The surface under this nanobody was a helix with exposed hydrophobic side chains, a neighbouring strand and several acidic loops. It belonged to a bacterial polymerase beta nucleotidyltransferase domain-containing protein.

The target sequence: MQFSTYVLDESLKKKRVEKEKLRKHALKKLDTILSEMSQIIFFKDAYIFGSITKPHQFTEESDVDIAFLGLDDKDFFKAMSFISGQLERDVDIIQIENHRLSEKVVKEGIKWTRKY

The starting nanobody: QVQLVETGGGLVQAGGSLRLSCAASGSTFSILFVGWFRQAPGKEREFVATINWRRGYTYYADSVKGRFTISRDNGKNMVYLQMHSLKPEDTAIYYCAAIVRRRGLGPGANQYWGQGTQVTVSS

Co-folded model of the target and the binder:
Amino acid sequence: MQFSTYVLDESLKKKRVEKEKLRKHALKKLDTILSEMSQIIFFKDAYIFGSITKPHQFTEESDVDIAFLGLDDKDFFKAMSFISGQLERDVDIIQIENHRLSEKVVKEGIKWTRKY
Amino acid sequence: QVQLVETGGGLVQAGGSLRLSCAASGSTFSILFVGWFRQAPGKEREFVATINWRRGYTYYADSVKGRFTISRDNGKNMVYLQMHSLKPEDTAIYYCAAIVRRRGLGPGANQYWGQGTQVTVSS
Repeated sequence: MQFSTYVLDESLKKKRVEKEKLRKHALKKLDTILSEMSQIIFFKDAYIFGSITKPHQFTEESDVDIAFLGLDDKDFFKAMSFISGQLERDVDIIQIENHRLSEKVVKEGIKWTRKY
Repeated sequence: QVQLVETGGGLVQAGGSLRLSCAASGSTFSILFVGWFRQAPGKEREFVATINWRRGYTYYADSVKGRFTISRDNGKNMVYLQMHSLKPEDTAIYYCAAIVRRRGLGPGANQYWGQGTQVTVSS
């Protein structure tokens, strides 16, 4: 195979690698944000779900989806403000106790556990 | 930028009802959540209710659950707080607040607040 004949294939592979770099960077940033949030807002567990958890499906336009266990209703607005203010993306937050899809999210999501 | 204006406050007898309105203007496509807070004289501001702008999910403080209802009309860029069974303890300045998505800006203020509307519940 000649290098010049497959230049388009190499460009597509580079774009896939850059997408995965974006996804992994966002996950790492979210881990930092949740760690900082856990110091000022109580929650038992968090589950990251949606496209950010799936290889090659996360883009610059993708939302971040997070489900919380044990996040008090009174803290919900504060939590949303904290996360969205640092993440610079659309964020969708649900409480596991109040969502019909919670079993699927818990089973298939990436678990983040509060550290003491 | 987003601007928020509250209306509908006033004086009402205990057991009565009021409906507060919050009109949003500006970059309203960037709104993620809208909430109501209140502050009584000499007390800290406390959470009342919030609504997810796109999905309509609602969240309430325990002290108002069952008595207050938050709702939205995205076509009119309005959020409402319907208050029933009002008590003197509900007397406060009520504030509307929005959380927005901020692209291209660093971490910081992503909240916008209205000027507040006074609710007074007499015995």

All structures and binding effects here were computed, not measured. Numbering ran sequentially along each chain, without an antibody scheme.

Initially, the binder's F33, F37, A97 and I99 covered the target helix around F77 and M80, while its R54 and R101 paired with target D63 and D90. Each candidate was built on the best design so far, the incumbent, and compared with it.

The first candidate was Y59T+P107R. In CDR2, Y59 lay against target F76 and Q95; in CDR3, P107 had no lasting contact. The pair was expected to enhance affinity and was kept. In a shifted pose, T59 met target D73 and F76, R107 only grazed the surface, and binder A109 gained a backbone hydrogen bond to target S84. That reseating may have helped, though neither substitution could be credited alone.

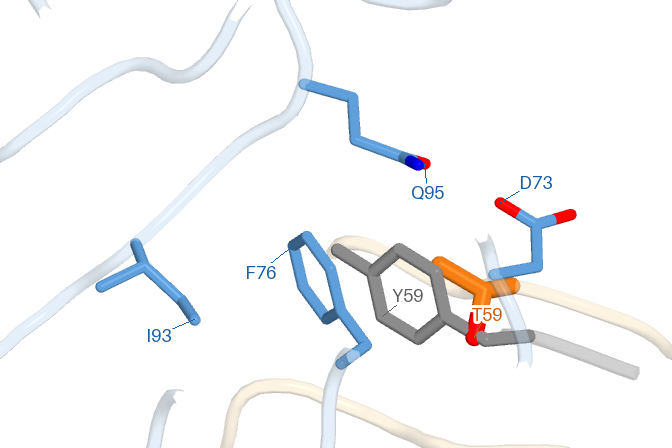
Y59T with target D73, F76, I93 and Q95, showing the old side chain in gray, the new in orange and target residues in blue. Each close-up shows one of several predicted models, with close polar atoms joined by dashes; the text follows the consensus of the predictions, so the two can differ.

Next came N110T+Q111E in CDR3. N110 now had no regular partner, while Q111 rested on target F77 and hydrogen-bonded to S81. Predicted to be helpful, this became the incumbent. T110 stayed free and E111 kept the glutamine's interactions, so the contacts did not explain the gain.

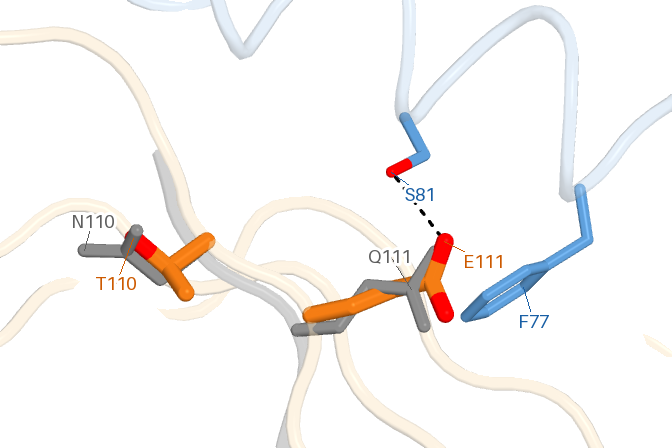
N110T+Q111E beside target F77 and S81.

A109V enlarged the alanine held against target S84. It was expected to reduce affinity sharply and was dropped. Valine touched target S81, S84 and G85, but the pose moved and the backbone hydrogen bond disappeared. A branched side chain probably fitted poorly so near the helix.

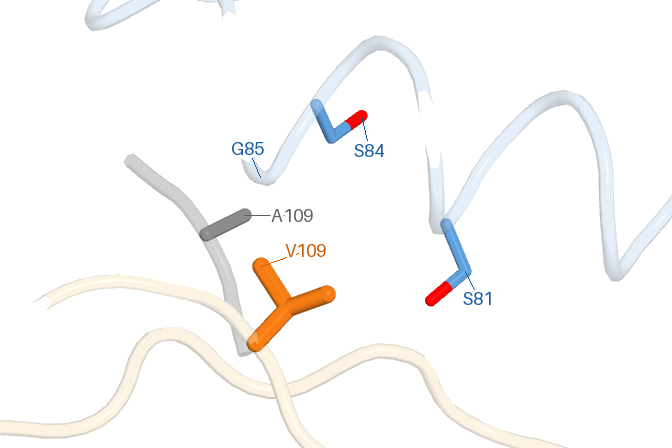
A109V with target S81, S84 and G85.

A109V+E111D changed that alanine again and shortened the glutamate on target F77 and S81. The prediction was very harmful. No reliable complex emerged, and since valine alone had been costly, aspartate's share was unclear.

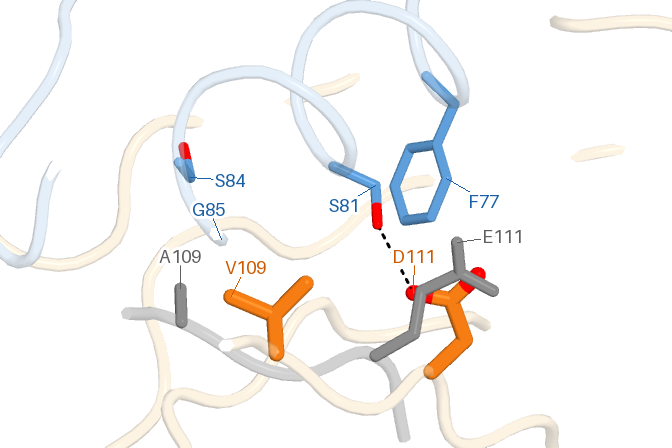
A109V+E111D near target F77, S81, S84 and G85.

Y57Q+G108Y replaced a CDR2 tyrosine that contacted target F76 and Q95, and a CDR3 glycine skimming the helix's end. The combination was predicted to be harmful. With the pose shifted, Y108 covered target G85 through E88, while Q57 merely brushed D92 and I94. Either the lost ring at 57 or the added bulk at 108 could have been responsible.

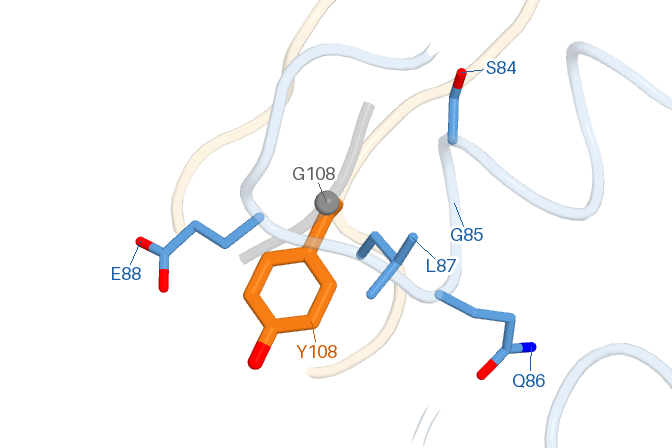
G108Y alongside target S84 through E88.

R101Y exchanged a CDR3 arginine that leaned on target R89 and formed a salt bridge with D90. This substitution was expected to enhance affinity and was carried forward. Tyrosine lay against target E88 and R89 and hydrogen-bonded to their backbones. A flat ring with a hydroxyl apparently suited this loop better than a flexible, charged side chain.

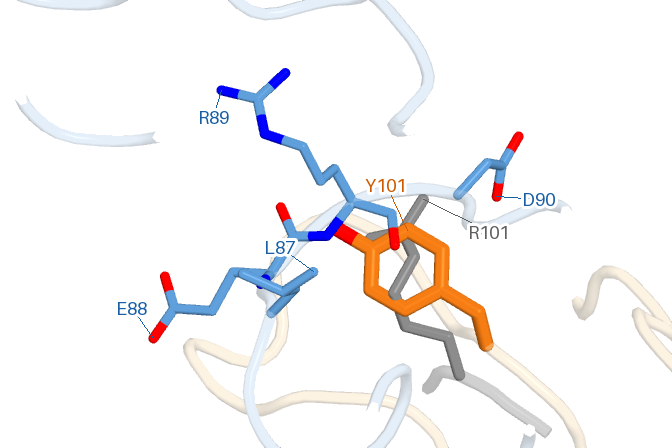
R101Y with target L87, E88, R89 and D90.

In R103P+E111D, CDR3's R103 had only grazed target D90, while E111 sat on F77 and S81. A large reduction in affinity was expected. The binder could not be placed with confidence. Proline may have constrained the loop, or aspartate fallen short of the helix.

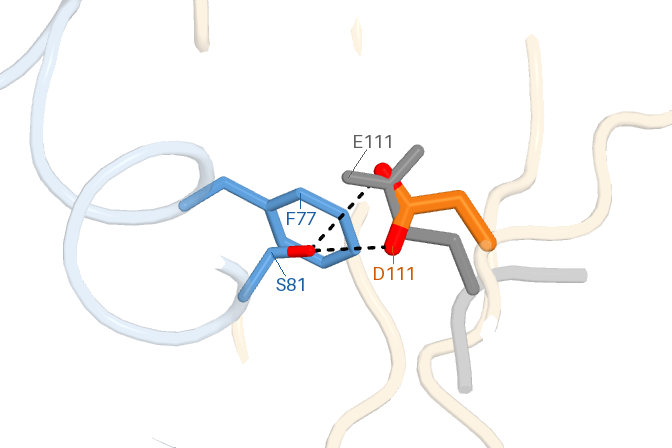
E111D beside target F77 and S81.

L32F+G108R enlarged two lightly engaged residues: L32 in CDR1, near target M80 and V91, and G108 at the helix's end. This was predicted to be very harmful. Without a dependable pose, crowding remained only a guess.

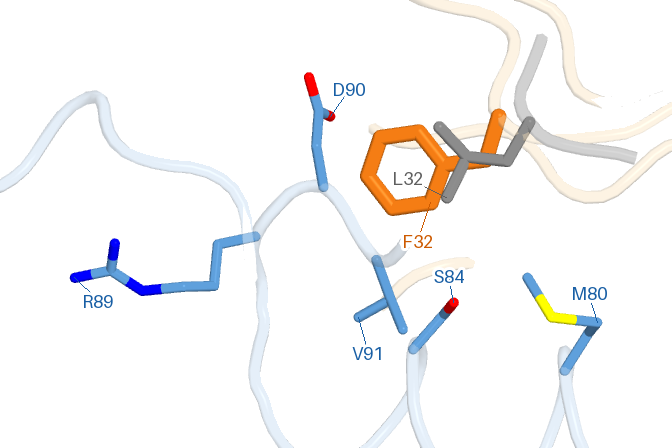
L32F among target M80, S84, R89, D90 and V91.

R54K+R55S altered two CDR2 arginines, salt-bridged respectively to target D63 and D92. The pair was predicted to be harmless but no improvement, so the incumbent stayed. K54 preserved its bridge, whereas S55 lost touch with the target, suggesting that lysine could serve at 54 and that the second bridge was dispensable.

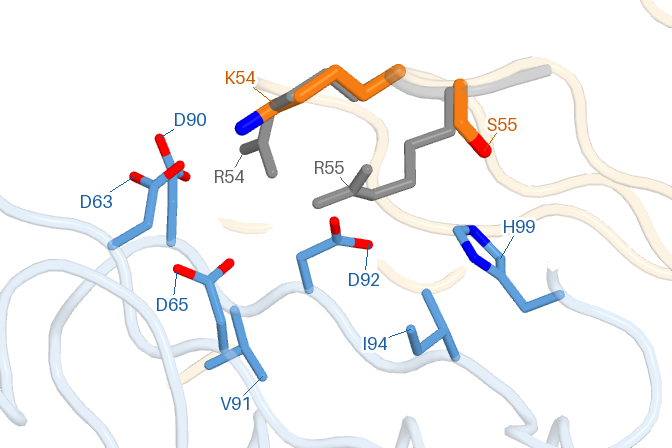
R54K+R55S with target D63, D65, D92 and I94 among the residues drawn.

I99K+R103Y replaced the CDR3 isoleucine lying on target F77, M80 and S81, plus the arginine near D90. Affinity was expected to fall steeply. No convincing pose was found; burying a charge against the hydrophobic helix face was a plausible cause, though not an isolated one.

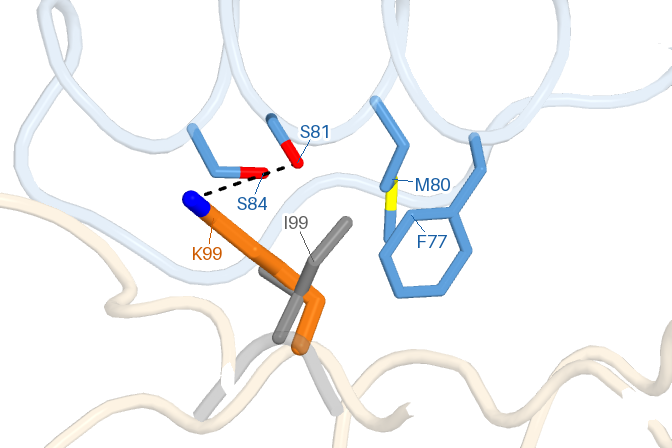
I99K facing target F77, M80, S81 and S84.

G108L changed only the glycine that skimmed target S84, G85, L87 and E88. It was predicted to be harmful. Leucine settled on target Q86, L87 and E88, but binder Y101 lost its hold on E88 and its packing against R89. Every larger residue tried at 108 accompanied a setback, suggesting a need for glycine's small size or flexibility.

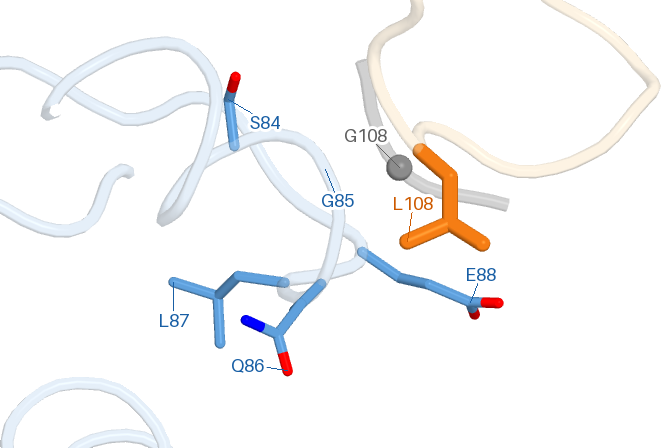
G108L alongside target S84 through E88.

F33M+N52K involved a CDR1 phenylalanine on target F76, F77 and M80, and a CDR2 asparagine hydrogen-bonded to target D92. Together they were expected to enhance affinity, and both were retained. M33 kept the same hydrophobic partners. K52 lay along target F76, formed a salt bridge with D92 and hydrogen-bonded to the I93 backbone, while binder R55 released D92. Lysine's length and charge seemed suited to that strand, although methionine may also have contributed.

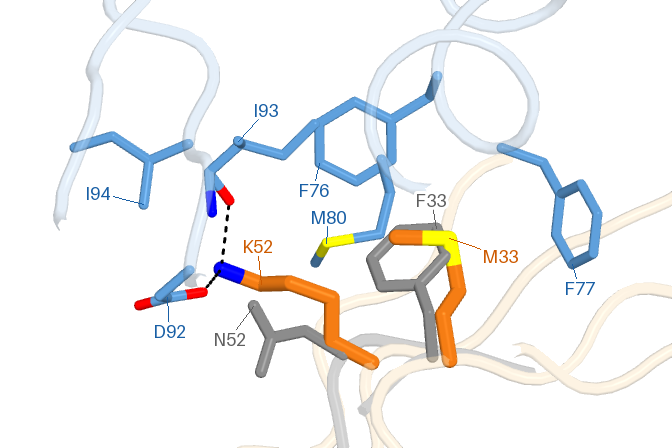
F33M+N52K with target F76, F77, M80, D92, I93 and I94.

A97G removed a CDR3 methyl group resting on target F77. Predicted affinity was essentially unchanged, and the incumbent stood. Glycine scarcely reached the ring, but binder W113 now met it, perhaps compensating.

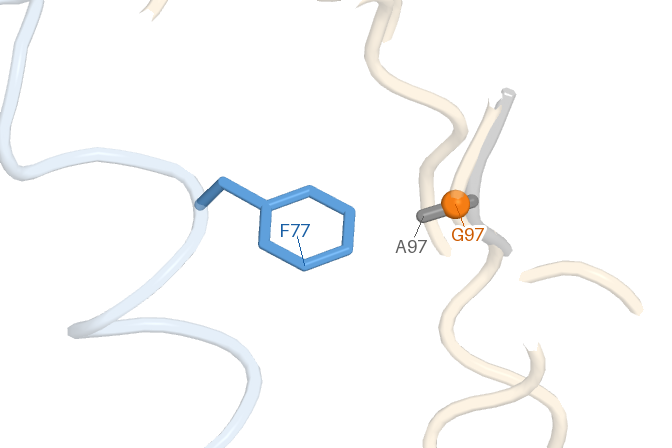
A97G next to target F77.

K52W+A109H replaced the lysine paired with target D92 and the alanine on target S84. This candidate was predicted to be very harmful. Tryptophan spread over target F76, M80, D92 and I93 without lysine's polar bonds, while histidine kept the backbone bond to S84. Lost charge pairing, extra bulk at 109, or both could have explained it.

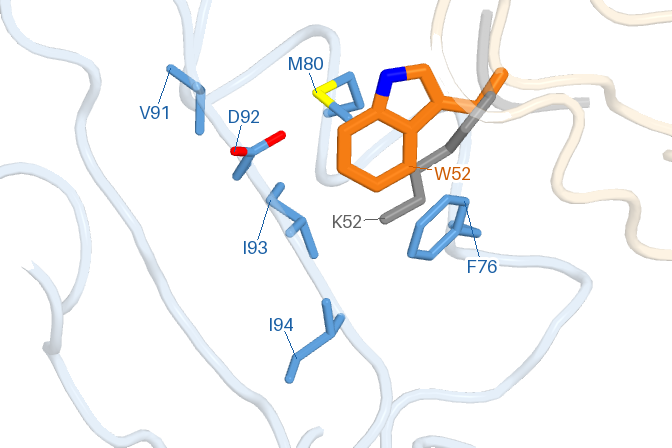
K52W with target F76, M80 and V91 through I94.

Before L32R+R103K, L32 lightly touched target S84, D90 and V91, and R103 had come to bridge target E61 and D90 and bond to the E60 backbone. The substitutions were expected to reduce affinity greatly. The pose moved, leaving R32 grazing target D90 and K103 against E88. Lysine perhaps could not reproduce arginine's many-sided bonding, though the new charge at 32 was also suspect.

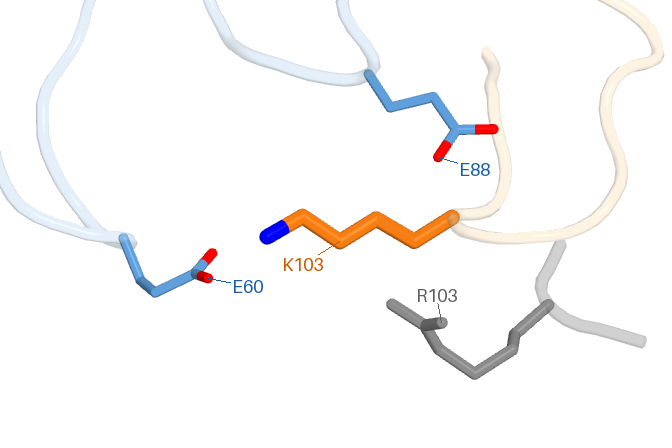
R103K with target E60 and E88, the old binder overlaid on the new pose.

A97I+E111F enlarged two residues touching target F77, the glutamate also bonding to S81. The predicted effect was severely harmful. No trustworthy pose remained, possibly because the space around that ring was overfilled.

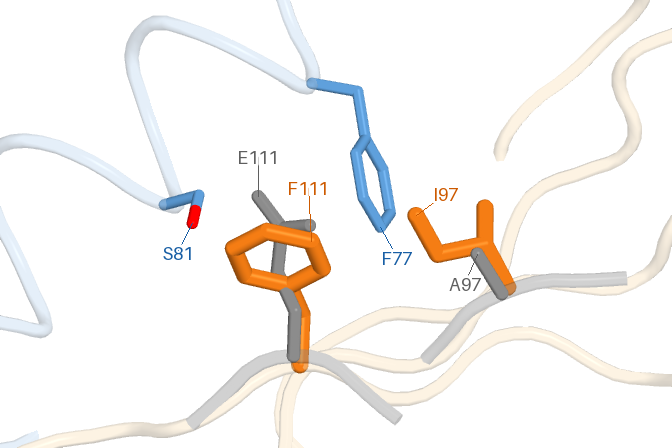
A97I+E111F around target F77 and S81.

Y101R+A109V changed the tyrosine on target E88 through D90 and the alanine on S84. Affinity was expected to drop a long way. R101 regained its bridge to target D90, but binder R103 lost its salt bridges and V109 lacked the backbone bond. Both substitutions probably contributed, given the earlier single changes.

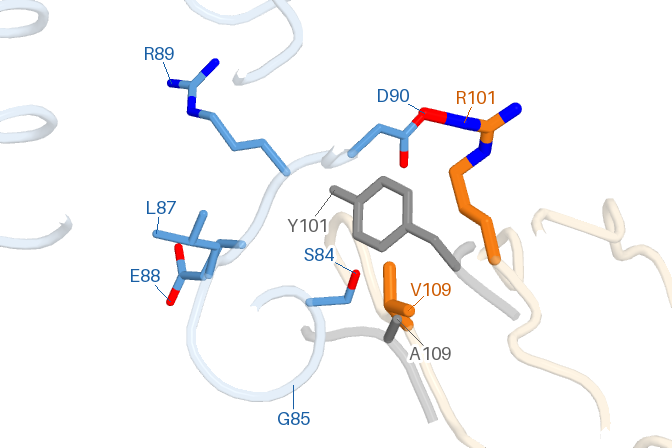
Y101R+A109V with target S84, G85 and L87 through D90.

The best design overall therefore carried F33M+N52K+Y59T+R101Y+P107R+N110T+Q111E. It was predicted to bind far better than the start, with a confidently modelled interface.

Its sequence: QVQLVETGGGLVQAGGSLRLSCAASGSTFSILMVGWFRQAPGKEREFVATIKWRRGYTTYADSVKGRFTISRDNGKNMVYLQMHSLKPEDTAIYYCAAIVYRRGLGRGATEYWGQGTQVTVSS

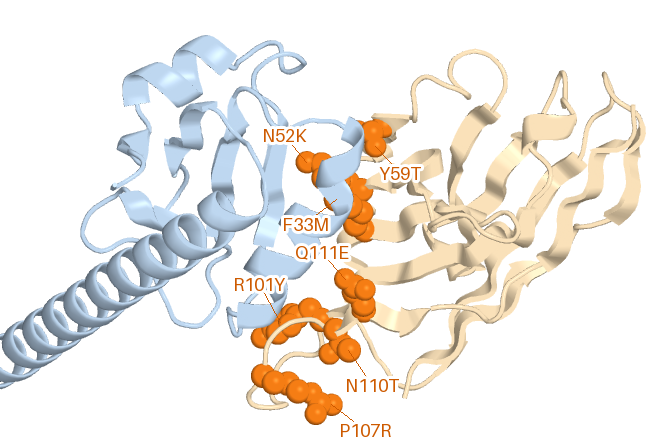
The whole final complex, with the target pale blue, the binder pale orange and side chains differing from the start as orange spheres.

What the predictions favored was hydrophobic cover for target F76, F77 and M80, supplied by binder M33, F37 and I99 and bordered by F47, Y57 and T59. Around it, they favored positive side chains facing target acids: K52 at D92, arginine or lysine at 54 for D63, and R103 between E61 and D90. Tyrosine at binder 101 suited the target's loop backbone, and E111 supplied a hydrogen bond to target S81.

Where the binder ran close to the helix, they favored small residues: glycine at 108, alanine at 109, and either at 97. Bulk at 108 and branching at 109 were the clearest things to avoid. Paired substitutions also cautioned, less conclusively, against a charge at 99, a shorter or aromatic residue at 111, and replacing L32, K52 or R103.